Redesigning a minibinder against a CS domain-containing protein

The target is a CS domain-containing protein from Digenea, the parasitic flukes, and the sequence used here may be a single domain of it.

Target sequence: MASAGDAQIPNYGVDEMLKGKLRVIIAIKQLKTSTSFSVSRLIPQLKTTASNGEITFEPSDRGFFFEFVGKDDLKGKHYRMKVDGLPGLLDVRKCQCKLEDDAVHLILQKKNPSVSWLKEIGDNLPLVN

The site combines strand residues of the target (Tyr12 to Asp15, Arg23, Ile25 and Ala27) with loop residues, among them Asn11, Glu16, Met17, Lys29 and most of the stretch from Leu118 to Asn124.

The starting design is a minibinder of 63 residues: EDRYLFRLNAQGNSIRVEARREDGRLRVLRVTARNEAARELFRELGLEPDNEIEFDDVLRRVL

Backbone model:
């Protein structure tokens, strides 16, 4: 039974195509990105942010928290994933959240890059409340 | 050796896909789904044995 107004679990995919990493691709259809140019400490940089929503990504030792709260044309969309109990430890400082059109890519750096996690993660990520 | 495993979860349905990389493309070897509804959902996306898929295209378009 789904509660009205509660955050929804998004559609997602999981793979290990990137060496030493677990990639979680979260579908957010109509996600729009905005790339800006800035000079910080005399270094030119390109920054990409979501223009029609707010993204929170907080990796932890054995999991992560992800949340998307839609704005503008995605107002009312609210996705949330809290994962705990991954098969091994993440190198939290090296985890990344990359924005693409229609999707968010969570790049989870394993501390032990030679170990495959996909065989131990069953059908779904270990979602928790 | 050249096998790639990935999981897809959509609308509460999940499948596991095994594929082999061939010339920059992925050829589906096996799809495992827990029920017929899950299999039908992903079949429309071309995830059937012997189909060739573009990895980024599948993940971007399906999800």
């Amino acid at each position: 039974m789904a509660s009205a107004g509660d955050a929804q679990i998004p559609n997602y995919g999981v793979d290990e195509m990137l060496k030493g990493k677990l990639r979680v691709i979260i579908a957010i259809k109509q996600l729009k990105t905005s790339t800006s140019f800035s000079v910080s400490r005399l270094i030119p940089q390109l920054k990409t942010t979501a223009s029609n929503g707010e993204i929170t990504f907080e990796p932890s030792d054995r999991g992560f928290f992800f949340e998307f709260v839609g704005k503008d044309d995605l107002k009312g969309k609210h996705y949330r994933m809290k994962v705990d109990g991954l098969p091994g430890l993440l190198d939290v400082r090296k985890c990344q959240c990359k924005l693409e059109d229609d999707a968010v890519h969570l790049i989870l750096q394993k501390k032990n890059p030679s170990v495959s996690w996909l065989k131990e993660i069953g059908d779904n990520l270990p979602l928790v409340n | 050796e050249d096998r790639y495993l990935f999981r897809l979860n959509a609308q509460g349905n999940s499948i596991r896909v095994e594929a082999r990389r061939e010339d920059g493309r992925l050829r589906v070897l096996r799809v495992t789904a827990r029920n017929e509804a899950a299999r039908e959902l992903f079949r429309e996306l071309g995830l059937e044995p012997d189909n060739e898929i573009e990895f980024d295209d599948v993940l971007r378009r399906v999800l």

Its first strand pairs with the target's Tyr12 and Val14 through backbone hydrogen bonds, and its second helix adds side-chain packing. All structures and binding effects described here are computed, not measured in a laboratory. Each round mutates the parent, the best design so far, and mutations are carried forward only if they improve on it.

Round 1 combines R34K and R61M, probably a neutral change for predicted binding. In the parent, the loop residue Arg34 forms a salt bridge with the target's Asp123, while Arg61, on the second helix, has no steady partner on the target. The mutant cannot be placed reliably, so it is unclear whether lysine keeps the bridge.

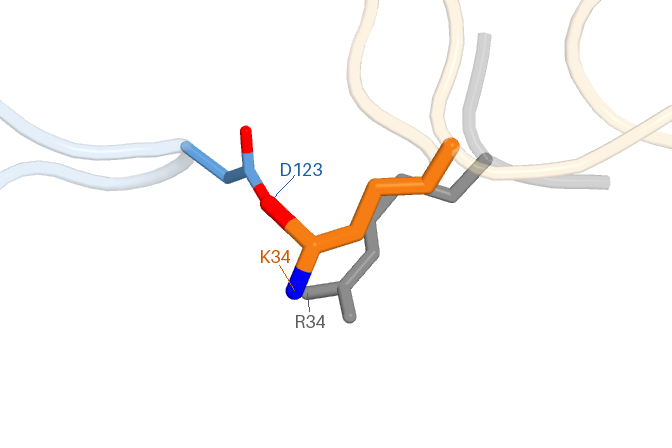
R34K beside the target's Asp123, with the old side chain gray, the new one orange and the target residue blue. Here and below, any dashes link polar atoms that lie close in one sampled model; the text goes by what most predictions agree on, which may be fewer bonds.

Round 2 makes S14T and L63F, and the prediction shows essentially no change from the parent. The binder's Ser14, on the second strand, rests against the target's Asp123, and its terminal Leu63 lies on the target's Asn11, Tyr12 and Ala27. Both replacements add bulk, but the modelled complex is too uncertain to show where it goes.

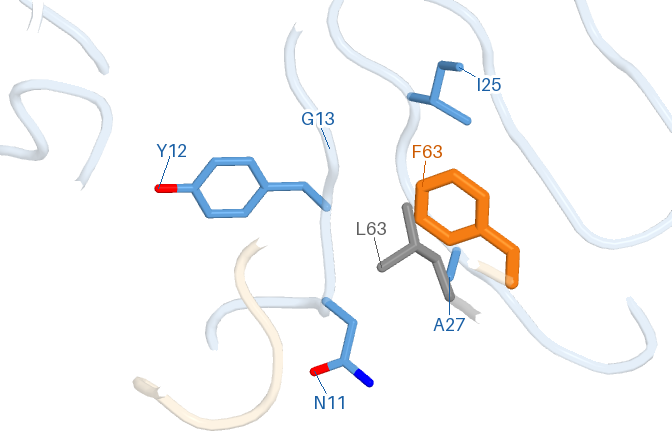
L63F with the target's Asn11, Tyr12, Gly13, Ile25 and Ala27.

In round 3, swapping in Q11D is expected to leave an equally good binder. The backbone of this loop residue already hydrogen bonds to the target's Asn11. Aspartate adds a side-chain bond to the same partner, with no evident benefit in this parent.

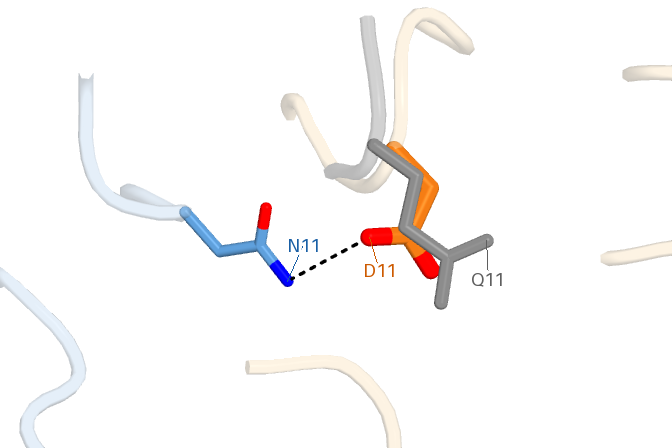
Q11D beside the target's Asn11.

Round 4 tries R7W, which is computed to be about neutral. The binder's Arg7, on the first strand, pairs with the backbone of the target's Val14, while its side chain hydrogen bonds to the target backbone at Leu118 and Gly122. Tryptophan keeps the pairing and lies against the target's Leu118 and Ile121 to Asn124. The broader packing may roughly repay the lost hydrogen bonds.

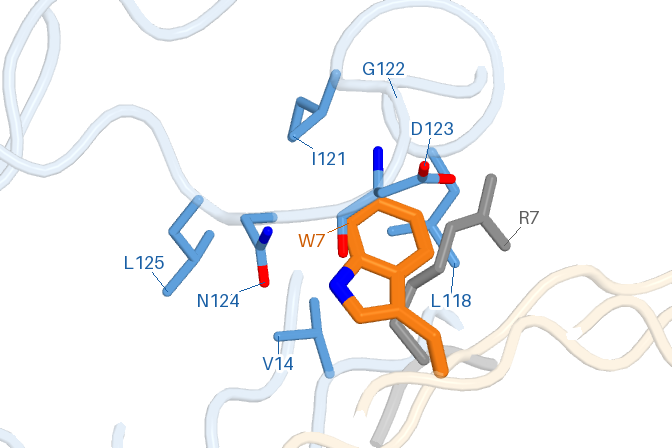
R7W with the target's Val14, Leu118 and Ile121 to Leu125.

Round 5 pairs Q11M with R34I, a predicted regression from the parent. Isoleucine cannot form the salt bridge to the target's Asp123, and both mutations put hydrophobic side chains in binder loops near polar partners. Either could be responsible, and there is no dependable model of the complex to consult.

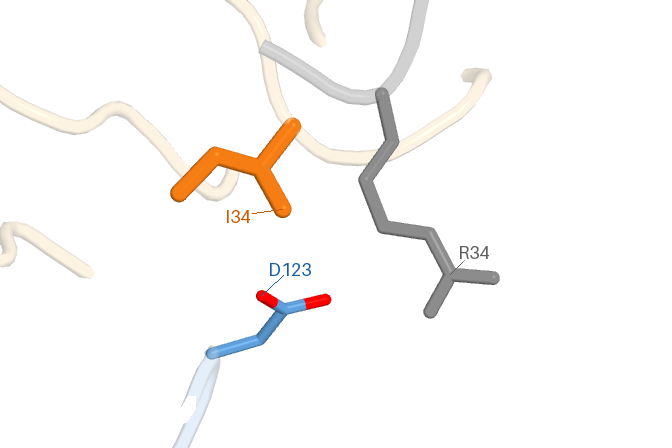
R34I beside the target's Asp123.

In round 6, swapping in R7Y and L63Q is expected to give a weaker binder. Tyrosine is unlikely to reproduce arginine's bonds to the target backbone, and glutamine puts a polar group where leucine meets the target's Tyr12 and Ala27. These are only possible causes, since the mutations come together and the mutant's placement is uncertain.

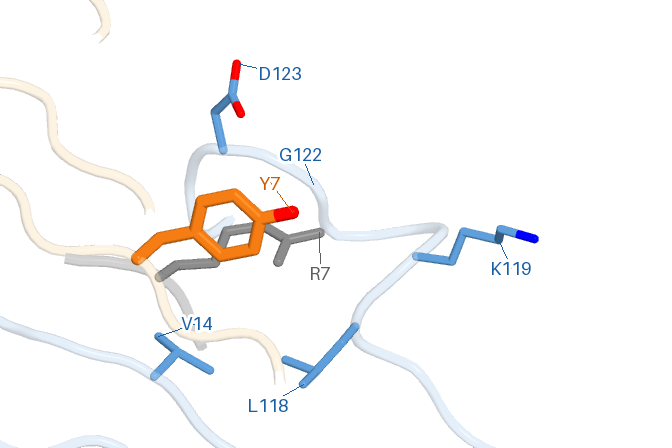
R7Y with the target's Val14, Leu118, Lys119, Gly122 and Asp123.

Round 7 tests R34K alone, and the prediction points to a neutral change. Lysine only grazes the target's Asp123, where arginine packs and forms a salt bridge. The bridge therefore seems to contribute little, at least while the position stays positively charged.

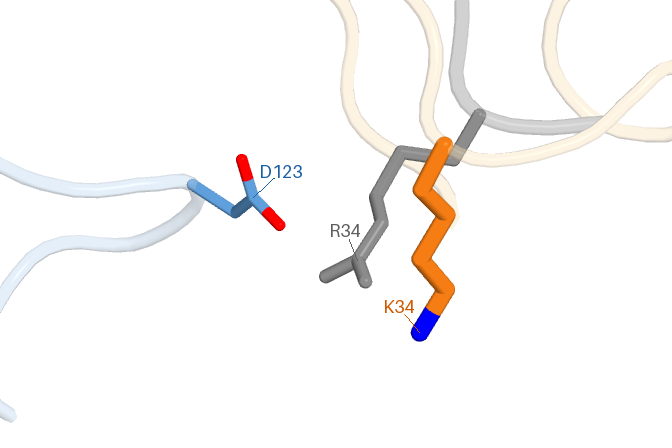
R34K next to the target's Asp123.

Round 8 makes N9Q and L63V, with no clear change from the parent in computed binding. The binder's Asn9 pairs with the backbone of the target's Tyr12, packs against that residue and hydrogen bonds to the target's Asn124. Glutamine lengthens this side chain, while valine shortens the hydrophobic one at the binder's end. The new contacts cannot be established, so the result goes unexplained.

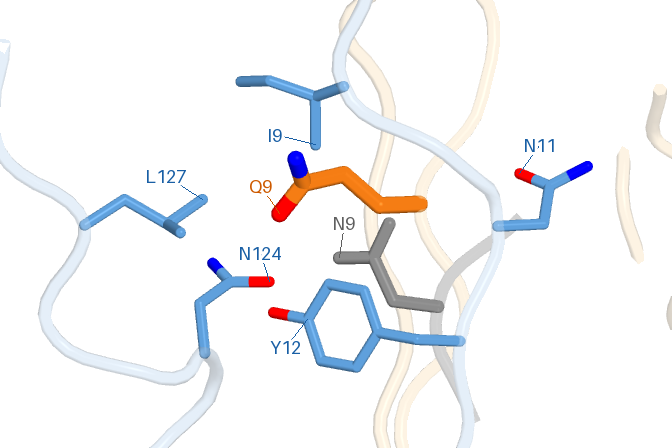
N9Q with the target's Ile9, Asn11, Tyr12, Asn124 and Leu127.

In round 9, swapping in R7V is predicted to give a stronger binder. Valine keeps the backbone pairing with the target's Val14 but gives up arginine's contacts with the target's Leu118 and Gly122, so the contacts do not account for the gain. One inference is that valine, which unlike arginine, tryptophan and tyrosine branches at its beta carbon, steadies the extended shape needed for strand pairing. R7V is carried forward.

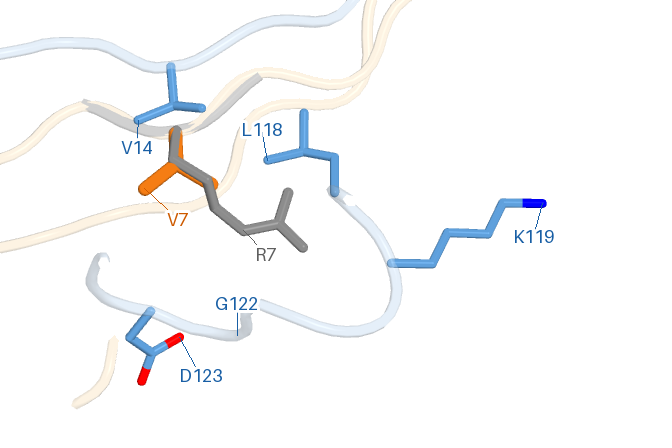
R7V with the target's Val14, Leu118, Lys119, Gly122 and Asp123.

Round 10 combines Q11D and E52V, and the result is probably a far better binder according to the prediction. Aspartate again adds a hydrogen bond to the target's Asn11, while position 52, on the binder's fourth strand, makes no steady target contact before or after. Elsewhere, the binder's Arg16 gains a bond to the backbone of the target's Ile121, and the backbone of its Leu63 gains one to the target's Asn11. Packing is lost between binder Leu59 and target Ile25, and between binder Leu63 and target Ala27.

Valine may stabilize the binder's sheet, but E52V is not tested alone, and Q11D is neutral by itself only as tested on an earlier parent. The credit therefore belongs to the pair, and both mutations join the parent.

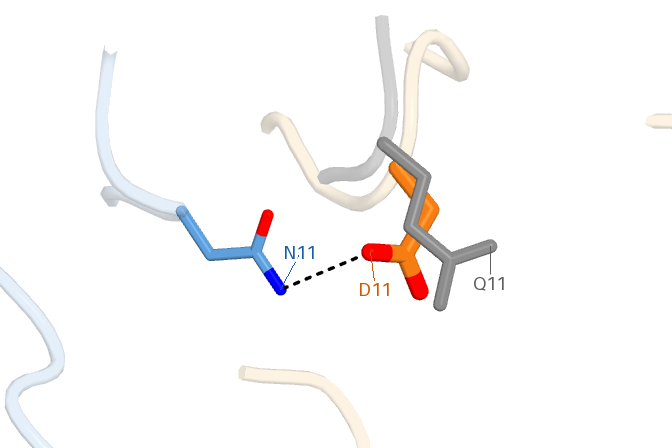
Q11D next to the target's Asn11.

Round 11 makes Y4E, a predicted improvement on the parent. At this position early in the binder's first strand, tyrosine and glutamate both lie against the target's Met17, so the aromatic ring appears dispensable. Negative charge may help, although no new salt bridge appears to explain it. Y4E is kept.

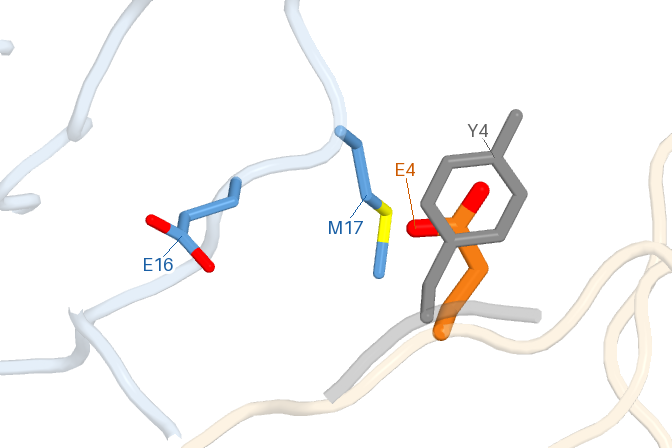
Y4E with the target's Glu16 and Met17.

In round 12, swapping in R34E is expected to leave binding about as strong. In the present parent, Arg34 no longer holds a steady contact with the target, and glutamate makes none either. This plausibly explains why even a charge reversal is tolerated.

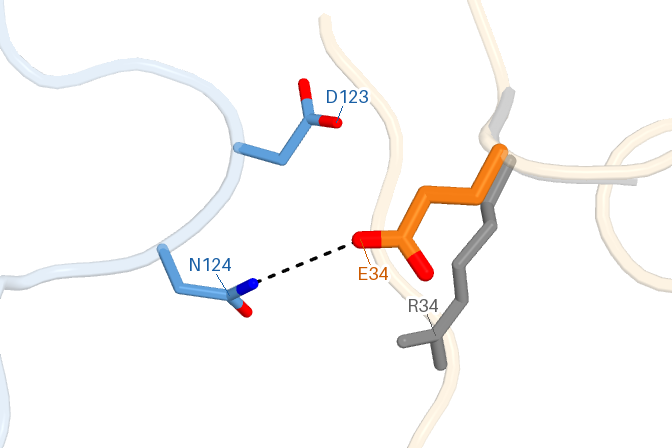
R34E with the target's Asp123 and Asn124.

Round 13 pairs F6L with R60M, giving what is computed to be a far worse binder. Phe6, on the binder's first strand, covers the target's Asp15 and Met17, whereas leucine reaches only Asp15. On the second helix, Arg60 just brushes the target's Lys29, and methionine settles against the target's Asp102 instead. The binder's Leu63 also loses its backbone bond to the target's Asn11, and new contacts, including binder Leu26 on target Met17, do not compensate. Loss of the ring is a plausible cause, but R60M may share the blame.

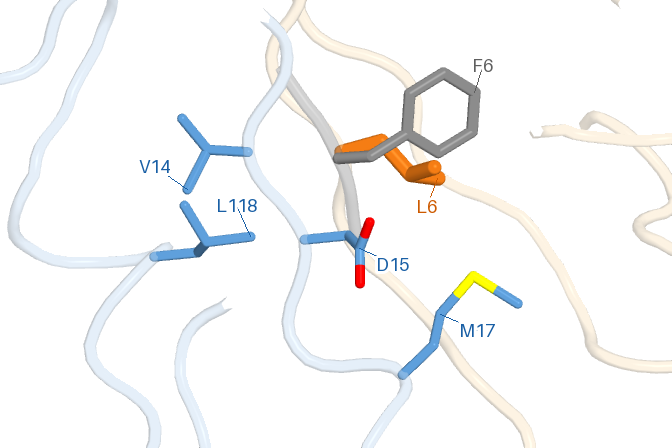
F6L with the target's Val14, Asp15, Met17 and Leu118.

Round 14 makes E4R, a large predicted regression from the parent. Arginine still lies on the target's Met17, and the binder's Ser14 and Leu26 even gain contacts, so lost packing is not the explanation. With glutamate favored over both neutral tyrosine and positive arginine, a preference for negative charge is a reasonable inference, though its source is unclear.

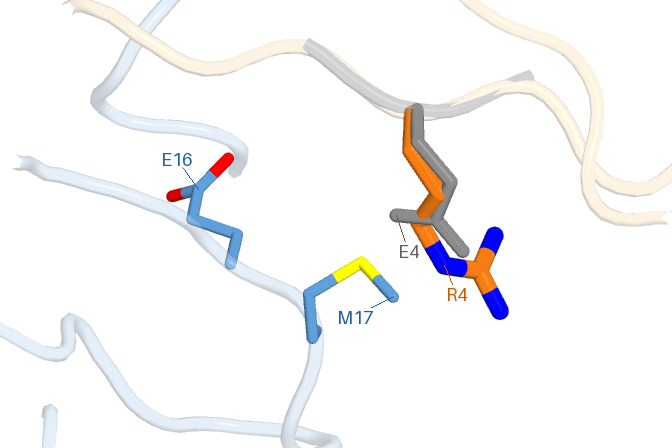
E4R with the target's Glu16 and Met17.

In round 15, swapping in A10K and R61E is predicted to leave an equally good binder. Lysine at the end of the first strand touches the target's Asn11 as alanine does, and binder position 61 still has no steady target contact. A new hydrogen bond from the backbone of the binder's Arg60 to the target's Lys29 brings no evident advantage.

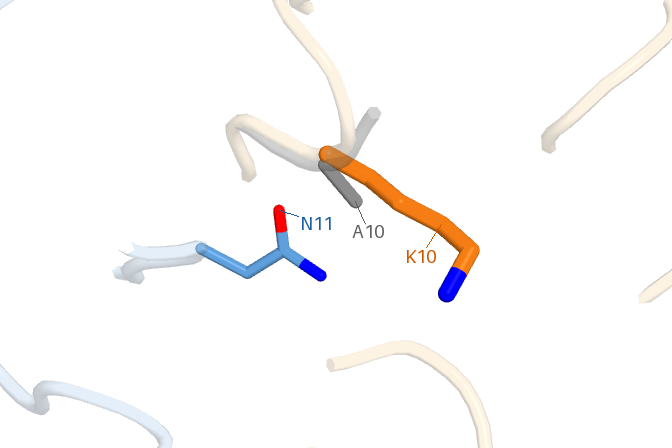
A10K beside the target's Asn11.

Round 16 tries L59I, probably a neutral change in modelled binding. In this parent, Leu59 on the second helix is back in contact with the target's Ile25, and isoleucine packs there too. The two side chains match in size and hydrophobic character, which seems to be enough.

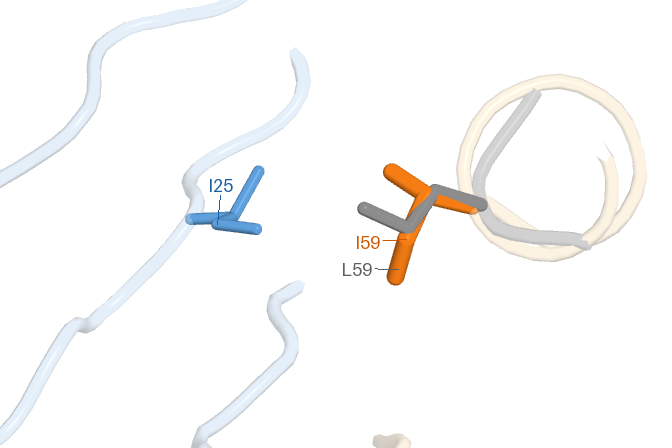
L59I beside the target's Ile25.

Round 17 makes R16W, with no appreciable predicted change from the parent. From the binder's second strand, Arg16 hydrogen bonds to the target backbone at Leu118, Ile121 and Gly122. Tryptophan keeps the bond to Leu118 and leans on Gly122, while the binder's Val7 and Ser14 gain contacts with the target's Asp123. The gains and losses appear to balance.

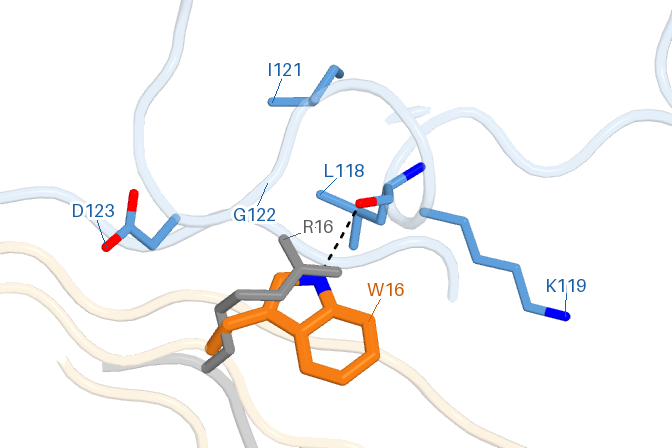
R16W with the target's Leu118, Lys119, Ile121, Gly122 and Asp123.

In round 18, swapping in F55D is expected to leave a much weaker binder. Phe55, on the binder's second helix, lies across the target's Asp15 and Met17. Aspartate retains only the Met17 contact, and the binder's Leu63 loses its backbone bond to the target's Asn11. Removing a broad hydrophobic surface and placing a negative charge near the target's Asp15 probably outweighs the contacts gained elsewhere.

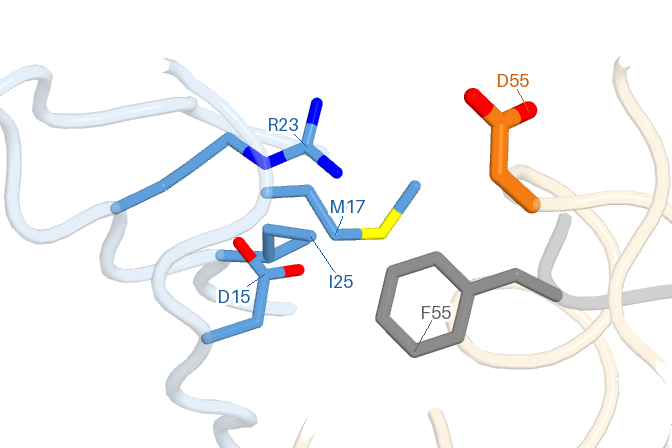
F55D with the target's Asp15, Met17, Arg23 and Ile25.

The best design overall comes from round 11 and carries Y4E, R7V, Q11D and E52V. It is predicted to bind far better than the starting design, and its interface is modelled with confidence.

Final sequence: EDRELFVLNADGNSIRVEARREDGRLRVLRVTARNEAARELFRELGLEPDNVIEFDDVLRRVL

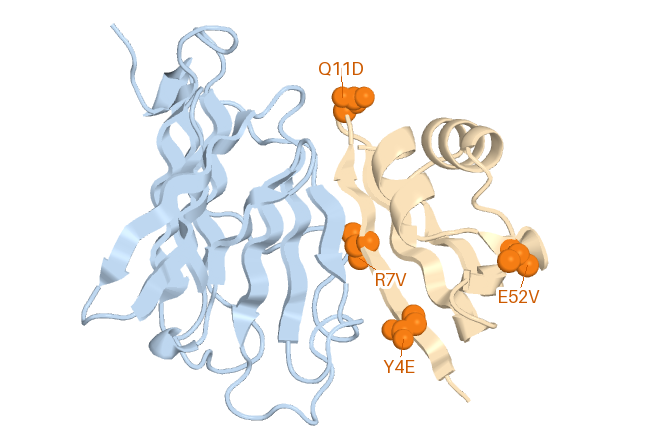
The whole final complex, with the target pale blue, the binder pale orange and the side chains that differ from the start shown as orange spheres.

Against this target, the predictions favor a binder whose first strand pairs with the target's Val14 and Tyr12 through Val7 and Asn9, with compact, beta-branched valine preferred to arginine or tryptophan at position 7. They favor keeping the binder's aromatic Phe6 and Phe55 over the target's Asp15 and Met17, with an acidic residue at binder position 4. The binder's Asp11, bonded to the target's Asn11, is favored in combination with its Val52. Binder position 16 accepts arginine or tryptophan against the target loop around Gly122, and position 59 accepts leucine or isoleucine against the target's Ile25. Position 34 tolerates either charge.

The predictions argue most directly against arginine at binder position 4 and aspartate at position 55. They also disfavor F6L with R60M, Q11M with R34I, and R7Y with L63Q, although each of these warnings applies to the pair as a whole.